# Improving a Minibinder Against a LytTR-Family Regulator

The target is a LytTR-family transcriptional regulator from Chitinophagaceae; proteins of this family typically bind DNA through their LytTR domain. The binder is an 87-residue helical minibinder. Every structure and outcome below was computed by a model judging predicted interfaces; none was measured, and real binding remains unknown.

Target sequence: MLKPFFVYQNKILIRINPEELVCLVAEKNYTKLFLTHKRYYLVRSTLTGILKKLPPEMFIKVHRAYAVSIFFMDKVDRDQLEIGGQSVPISRRYYTSVIEQLNIIE

Starting binder sequence: MKKLTRKEFVELLAKAYSSDKELLEFLRKAFESGEVSDEEIDRAFAEYAKKFLAKVKDKEEKLAYKIVFAPYAKRAKRLYREAQAQQ

The two are predicted to dock like this:
Amino acid sequence: MLKPFFVYQNKILIRINPEELVCLVAEKNYTKLFLTHKRYYLVRSTLTGILKKLPPEMFIKVHRAYAVSIFFMDKVDRDQLEIGGQSVPISRRYYTSVIEQLNIIE
Amino acid sequence: MKKLTRKEFVELLAKAYSSDKELLEFLRKAFESGEVSDEEIDRAFAEYAKKFLAKVKDKEEKLAYKIVFAPYAKRAKRLYREAQAQQ
Repeated sequence: MLKPFFVYQNKILIRINPEELVCLVAEKNYTKLFLTHKRYYLVRSTLTGILKKLPPEMFIKVHRAYAVSIFFMDKVDRDQLEIGGQSVPISRRYYTSVIEQLNIIE
Repeated sequence: MKKLTRKEFVELLAKAYSSDKELLEFLRKAFESGEVSDEEIDRAFAEYAKKFLAKVKDKEEKLAYKIVFAPYAKRAKRLYREAQAQQ
């Protein structure tokens, strides 16, 4: 069972279920947390800072500016990942880091 | 076997996507006169995503929403098939 976390939105703590968190996008002064159903929250923290507080193997950086939840990854190929039948590119530079973060049974 | 009506299918999606009123309004119109099939479900969600993404200016946000939308059609098709199997 994944431990929920909380973010402040206008002085109110909002509970976020990690399984509903789809991806995180780094912005200039905050990180945008994209959830299911087009919801999002803005957190005044770095992408790296937020990732340290999340389950370490659940959210994978696939680009310098964003990370994706493994619950939304169906397949991972050398230059792309597949989510729900959609192809999302992975930069060549990040492929090794992505593979190192996955729990691969060999 | 009796197929779900378009109305029944949209009601099923309304439960699954209850927090997304804009999507639900689009889907109600898309299935008002159309058939419910895998191809029509894929087309409807692709059309909605295209229209939504055209309004998003930031490149990284566009990619984030593409990821958010990616499982929509697959989930809708799974819900449709599961509902059909129970009839």

The target site is mostly strand surface. Val22, Val25, Phe34, Ile83 and Val88 offer nonpolar contacts, Lys32 and Lys38 carry positive charge, and Glu27 and Asp74 carry negative charge. The binder's helix 4 covers much of this surface, while Asp20, Glu22, Tyr48 and Phe52 gather around target Lys38. Each mutant was built from the working design, the best binder so far.

Mutant 1. Carrying p.Leu63Val, p.Ile67Ala, p.Phe69Thr and p.Pro71Tyr, the binder was predicted to attach to the target far less firmly, so the starting design stayed in place. In helix 4, Leu63 had packed against target Tyr66 and Val88, Ile67 against Val22, Val68, Ile83 and Val88, and Phe69 against Lys38; Pro71 made only slight contact. No reliable pose emerged for the mutant. Lost nonpolar bulk at 63 and 67 may have contributed, but the four effects cannot be separated.

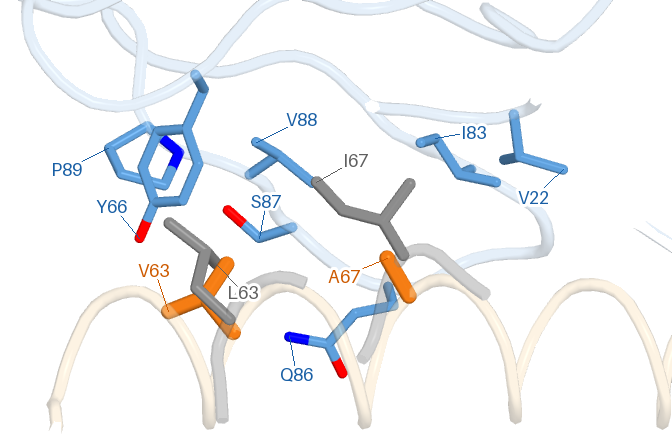
Close-up of p.Ile67Ala and p.Leu63Val, with old side chains gray, new ones orange, and target residues including Val22, Tyr66, Ile83 and Val88 blue. Here and below, any dashes link polar atoms that lie close in one sampled model; the text follows the consensus of the predictions, so the two can differ.

Mutant 2. With p.Ser18Asn, p.Ser19Phe, p.Ala64Gln and p.Tyr65Gln made in this binder, predicted binding to the target went down sharply, and the working design was unchanged. Loop residues Ser18 and Ser19 had contributed little, whereas Ala64 and Tyr65 in helix 4 both lay against target Phe34. The new contacts could not be modelled dependably. Polar glutamines probably suited that aromatic neighbor less well.

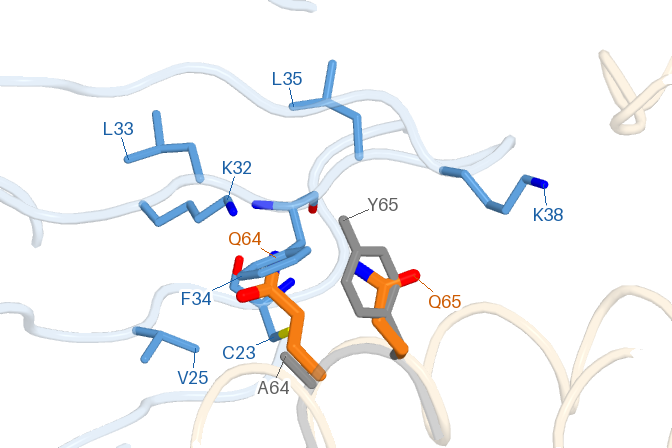
Close-up of p.Ala64Gln and p.Tyr65Gln, laid onto the earlier design's pose, near target Lys32, Phe34 and Lys38.

Mutant 3. The binder bearing p.Tyr48Phe and p.Ala64Leu was predicted to underperform the working design by a wide margin and was not kept. Tyr48, in helix 3, had hydrogen-bonded to target Lys38, and Ala64 had touched Phe34. Phenylalanine lacks the hydroxyl needed for a comparable hydrogen bond, and leucine is bulkier than alanine. Either change might have hurt; without a trustworthy pose, neither can be singled out.

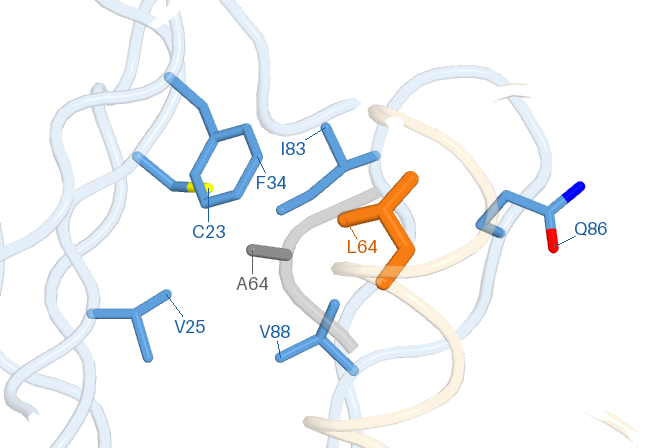
Close-up of p.Ala64Leu near target Val25, Phe34, Ile83 and Val88.

Mutant 4. Assessed p.Pro71Asn; the mutant was predicted to fall far below the working design, which therefore remained. Pro71, in helix 4, had only grazed target Phe72 and Gly84. This was a single mutation, so the predicted loss belongs to it, but those slight contacts do not explain its size, and the new pose was too uncertain to help.

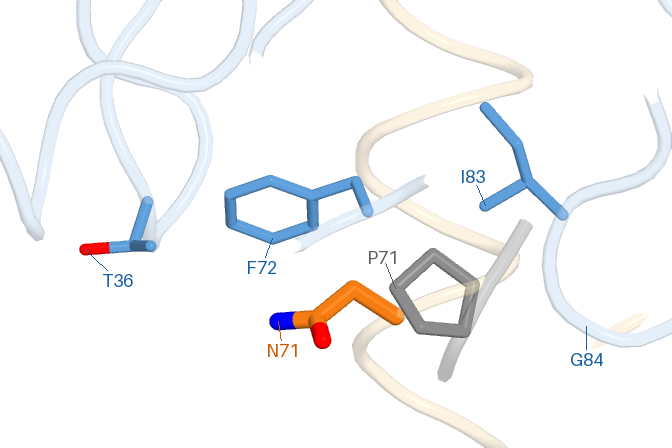
Close-up of p.Pro71Asn near target Thr36, Phe72, Ile83 and Gly84.

Mutant 5. Carrying p.Ile67Trp and p.Pro71Gly, the binder was predicted to attach to the target less firmly, and neither mutation was carried forward. Ile67 had filled a nonpolar patch formed by target Val22, Val68, Ile83 and Val88. Tryptophan is also largely nonpolar but much larger, so crowding is possible. The uncertain pose and the accompanying glycine leave the cause open.

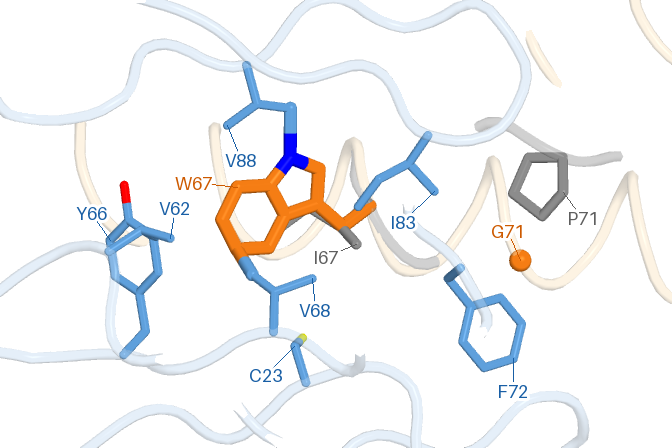
Close-up of p.Ile67Trp and p.Pro71Gly near target Val68, Phe72, Ile83 and Val88.

Mutant 6. With p.Ala16His, p.Glu60Thr, p.Glu61Trp and p.Leu63Ile made in this binder, predicted binding to the target went down, leaving the working design as it was. His16, in helix 1, touched target His37 as slightly as Ala16 had. In helix 4, Thr60 gained packing on Val25, and Trp61 kept Lys32 and Phe34 while adding Tyr40. But Trp61 lost the salt bridge to Lys32, and Ile63 lost Val88. The missing charge pairing is a plausible, unisolated reason.

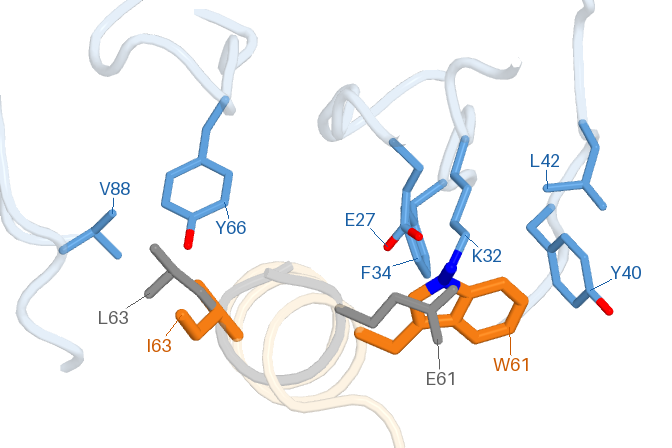
Close-up of p.Glu61Trp and p.Leu63Ile near target Lys32, Phe34, Tyr40, Tyr66 and Val88.

Mutant 7. The binder bearing p.Glu60Lys was predicted to outperform the working design and replaced it. Glu60, in helix 4, had made only slight contact with target Val25. Lys60 packed against Val25, hydrogen-bonded to the backbone of Ala26 and formed a salt bridge with Glu27. Exchanging a negative side chain for a positive one beside acidic Glu27 likely helped.

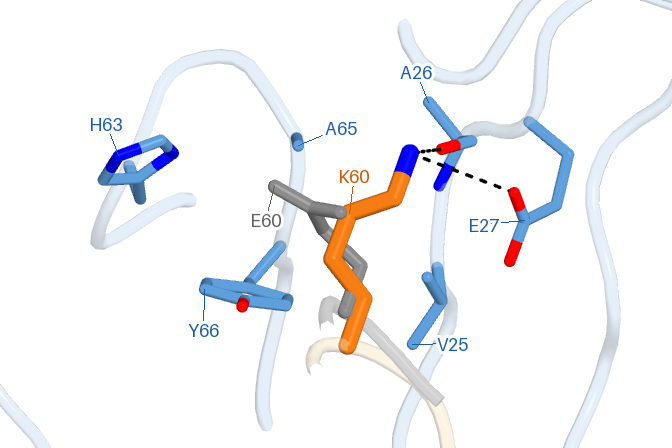
Close-up of p.Glu60Lys near target Val25, Ala26, Glu27 and Tyr66.

Mutant 8. Assessed p.Ser19Gly; the mutant was predicted to perform about the same as the working design, which was retained. Loop residue Ser19 had brushed target His37, and Gly19 made no lasting contact. Little was there to lose, which fits the flat result.

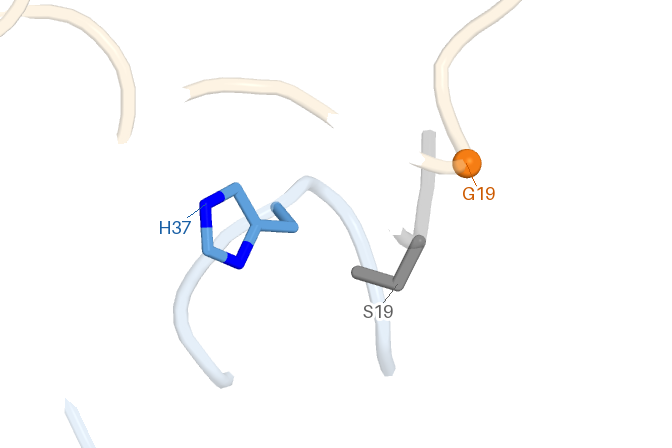
Close-up of p.Ser19Gly near target His37.

Mutant 9. Carrying p.Asp20Ile, p.Glu22Tyr, p.Lys60Arg and p.Leu63Gly, the binder was predicted to attach to the target far less firmly, and the working design stood. Asp20 and Glu22 had both formed salt bridges with target Lys38, while Leu63 had packed on Tyr66 and Val88. Arg60 preserved positive charge, but the other changes removed two acids and a nonpolar side chain. Those losses may matter, though no dependable pose showed which did.

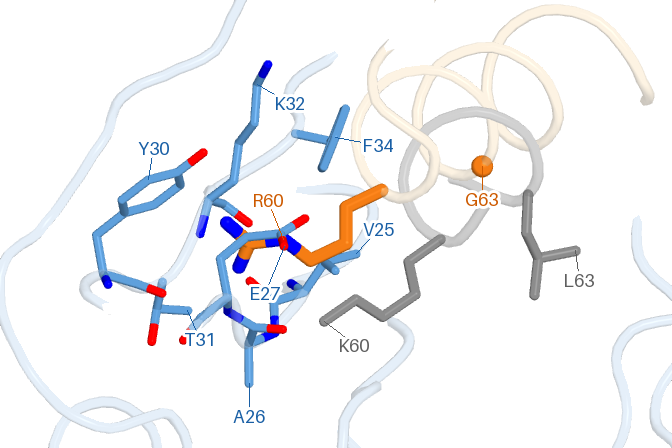
Close-up of p.Lys60Arg and p.Leu63Gly, laid onto the earlier design's pose, near target Ala26, Glu27 and Lys32.

Mutant 10. With p.Lys60Gln, p.Tyr65Leu, p.Lys66Arg and p.Ile67Leu made in this binder, predicted binding to the target went down sharply; none was adopted. Lys60 had paired with target Glu27, Tyr65 had packed on Phe34, and Ile67 had covered Val22, Ile83 and Val88. Lys66 only grazed Gln86. Uncharged Gln60 could not retain the salt bridge, one possible reason among several, as the new pose was unclear.

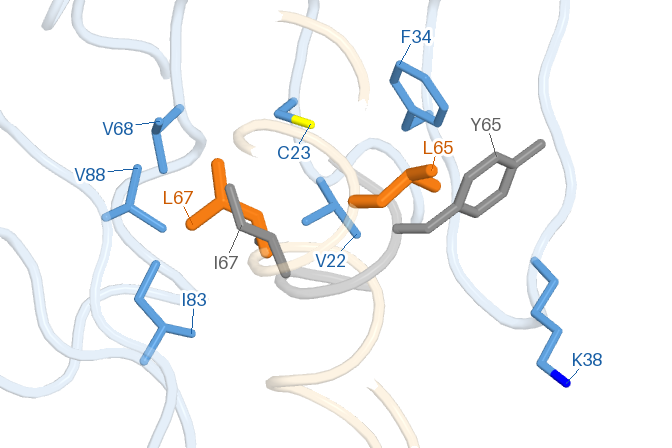
Close-up of p.Ile67Leu and p.Tyr65Leu near target Val22, Phe34, Ile83 and Val88.

Mutant 11. The binder bearing p.Glu61Asp and p.Tyr65Phe was predicted to underperform the working design and was set aside. Asp61 kept the packing on target Lys32 and Phe34, the salt bridge to Lys32, and the unfavorable closeness to acidic Glu27. Phe65 held Phe34 and added Lys38 and Tyr40, while Leu63 lost Val88. These contacts do not clearly explain the decline.

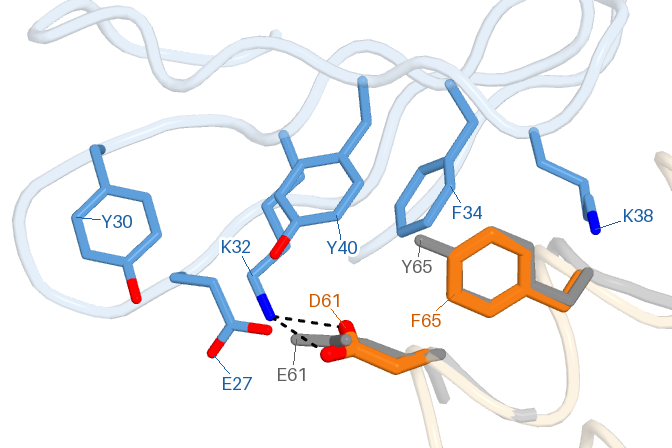
Close-up of p.Glu61Asp and p.Tyr65Phe near target Glu27, Lys32, Phe34, Lys38 and Tyr40.

Mutant 12. Assessed p.Lys60Val and p.Tyr65Leu; the mutant was predicted to fall far below the working design, which was kept. Lys60 had bonded to the backbone of target Ala26 and paired with Glu27; Tyr65 had rested on Phe34. Valine cannot replace lysine's charge, a likely cost, but leucine changed at the same time and the resulting pose was unreliable.

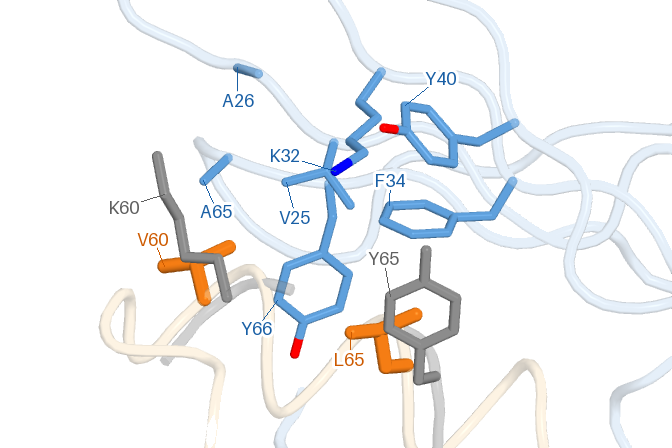
Close-up of p.Lys60Val and p.Tyr65Leu near target Val25, Ala26, Phe34 and Tyr66.

Mutant 13. Carrying p.Tyr17Trp, p.Glu22Gln, p.Phe52Leu and p.Val68Ser, the binder was predicted to attach to the target far less firmly, so nothing changed in the working design. Glu22 had formed a salt bridge with target Lys38, Phe52 had packed on that same lysine, and Val68 had packed on Val22. Tyr17 only grazed His37. Losing the charge of Glu22 may have contributed, but no clear pose separated the four effects.

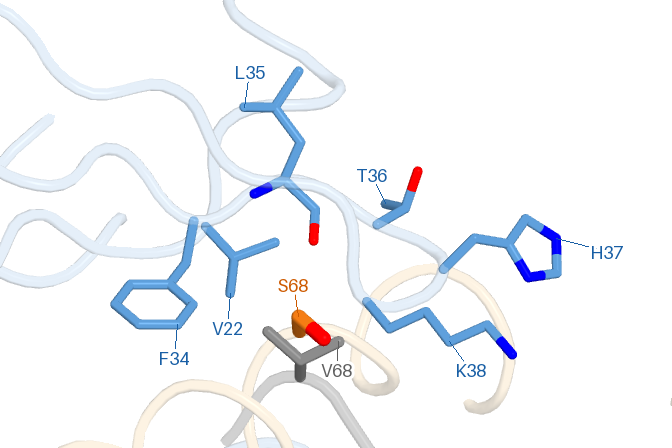
Close-up of p.Val68Ser near target Val22, Phe34, His37 and Lys38.

Mutant 14. With p.Phe69Leu made in this binder, predicted binding to the target stayed about the same, and the mutation was not carried forward. Leu69, in helix 4, still packed on target Lys38. Val68 gained contact with that lysine while Asp20 lost its packing there. Both side chains at 69 are nonpolar, which may explain the tolerance.

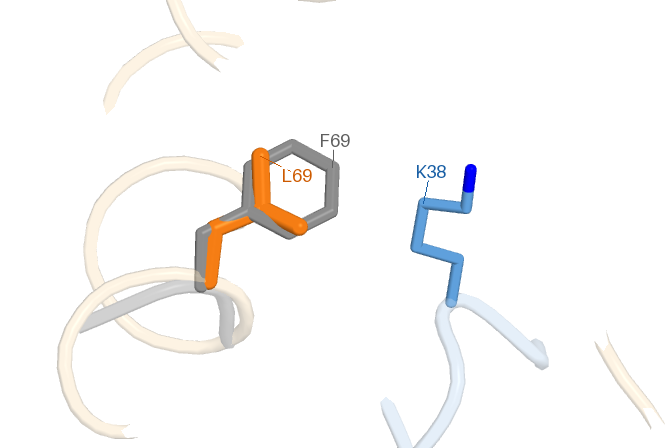
Close-up of p.Phe69Leu near target Lys38.

Mutant 15. The binder bearing p.Ala64Val, p.Ile67Ser, p.Pro71Tyr and p.Arg75Leu was predicted to underperform the working design by a wide margin and was rejected. Ala64 had packed on target Phe34 and Ile67 on Val22, Ile83 and Val88; Pro71 had no lasting contact and Arg75 only grazed His37. Small, polar Ser67 probably suited the nonpolar patch poorly, but the mutations were not separated and the pose was uncertain.

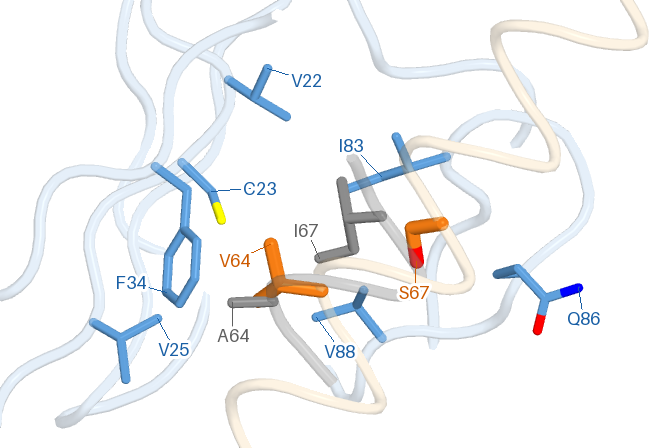
Close-up of p.Ile67Ser and p.Ala64Val near target Val22, Phe34, Ile83 and Val88.

Mutant 16. Assessed p.Ser19Gly, p.Ser33Lys, p.Phe69Leu and p.Tyr72Glu; the mutant was predicted to outperform the working design and took its place. Gly19 grazed target His37, Lys33 touched nothing steadily, and Leu69 still packed on Lys38. Glu72 lost Tyr72's hydrogen bond to the backbone of His37. Some packing by Asp20, Leu63 and Ala70 also disappeared, while Val68 gained Lys38. The contacts do not explain the gain, which belongs to the group.

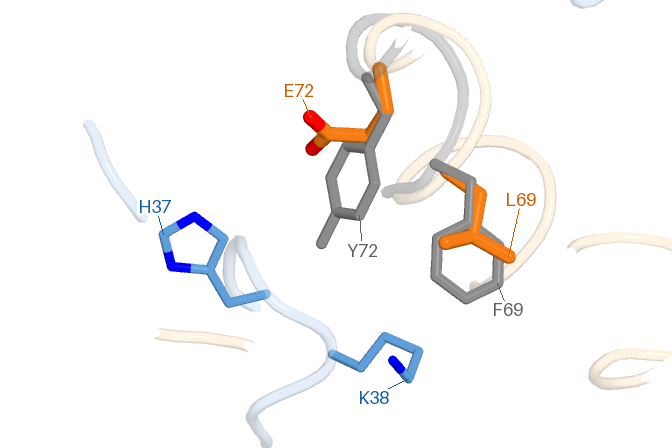
Close-up of p.Phe69Leu and p.Tyr72Glu near target His37 and Lys38.

Mutant 17. Carrying p.Ala70Gly and p.Pro71Asn, the binder was predicted to attach to the target more firmly and became the working design. Gly70 gave up packing on target Gly84 and Gln86. Asn71 exchanged Pro71's contact with Ile83 for packing on Phe72 and a hydrogen bond to the backbone of Gly84. Elsewhere, Glu72 gained a hydrogen bond to the backbone of His37. Asparagine's polar side chain may have helped, but only the pair was tested here.

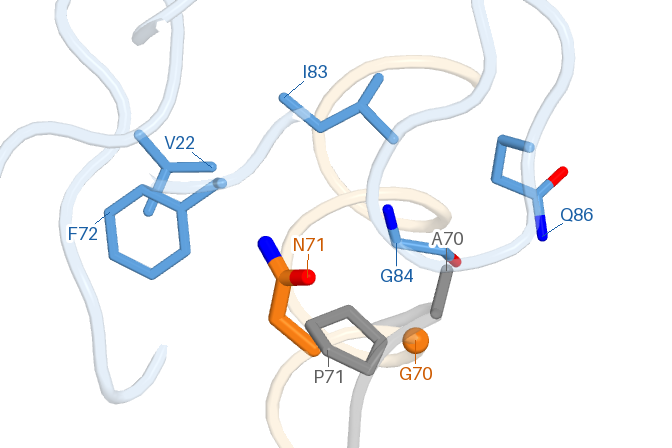
Close-up of p.Pro71Asn and p.Ala70Gly near target Phe72, Ile83, Gly84 and Gln86.

Mutant 18. With p.Tyr17Asn, p.Glu61Tyr, p.Lys66Leu and p.Ile67Ala made in this binder, predicted binding to the target went down sharply, and the working design was kept. Asn17 gained packing and a hydrogen bond with target His37, and Leu66 still met Gln86. However, Tyr61 lost the salt bridge to Lys32, and Ala67 kept Ile83 but lost Gln86 and Val88. Reduced charge pairing and nonpolar contact plausibly outweighed the gains.

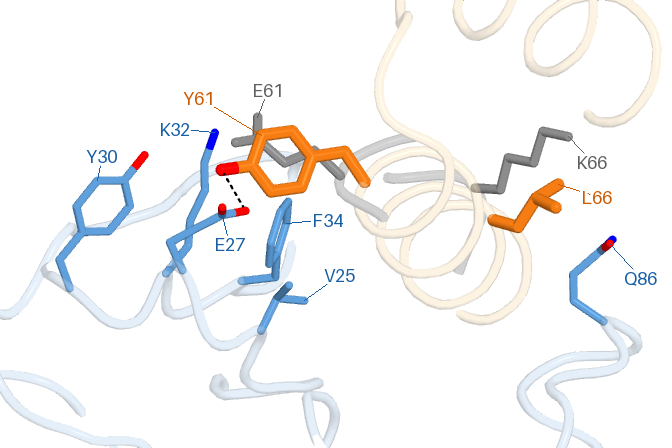
Close-up of p.Glu61Tyr and p.Lys66Leu near target Glu27, Lys32, Phe34 and Gln86.

The best design overall was therefore mutant 17, predicted to be far better than the start. It combines p.Ser19Gly, p.Ser33Lys, p.Glu60Lys, p.Phe69Leu, p.Ala70Gly, p.Pro71Asn and p.Tyr72Glu.

Final binder sequence: MKKLTRKEFVELLAKAYSGDKELLEFLRKAFEKGEVSDEEIDRAFAEYAKKFLAKVKDKKEKLAYKIVLGNEAKRAKRLYREAQAQQ

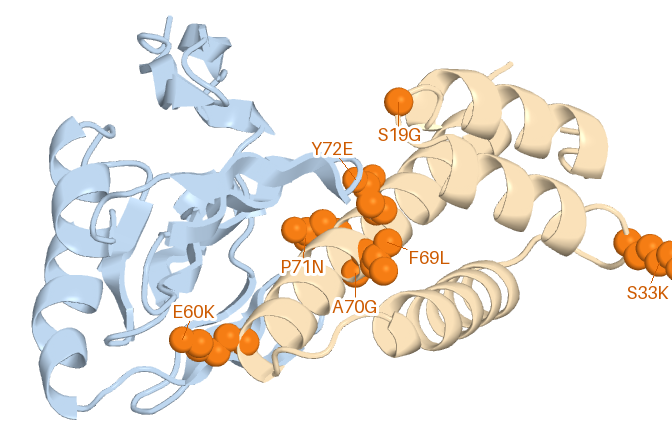
The whole final complex, with the target pale blue, the binder pale orange, and side chains that differ from the start shown as orange spheres.

What this target wants from a binder, as far as the predictions favor it, is a helix that matches both charge and nonpolar surface. The clearest lesson is at binder position 60, where lysine alone improved on glutamate beside target Glu27. Arginine, glutamine and valine appeared there only in losing groups, so their individual effects remain unsettled. Acidic side chains at binder positions 20, 22 and 61 suit target Lys38 and Lys32. Replacing them coincided with losses, although even p.Glu61Asp, which kept its charge, lost alongside p.Tyr65Phe.

The predictions also favor keeping Leu63, Ala64, Tyr65 and Ile67 against the nonpolar and aromatic surface around target Phe34, Tyr66, Ile83 and Val88. Every replacement tried at these positions fell in a losing group, so caution is wiser than a strict rule. Position 69 accepts leucine or phenylalanine against target Lys38, and position 19 tolerates glycine.

Position 71 warns that context matters: asparagine was predicted to hurt alone in the starting design, yet belonged to a winning pair later, with glycine at 70. Best avoided are losing charge opposite Glu27, Lys32 or Lys38, putting small or polar side chains at position 67, and judging a mutation by its contact gains alone.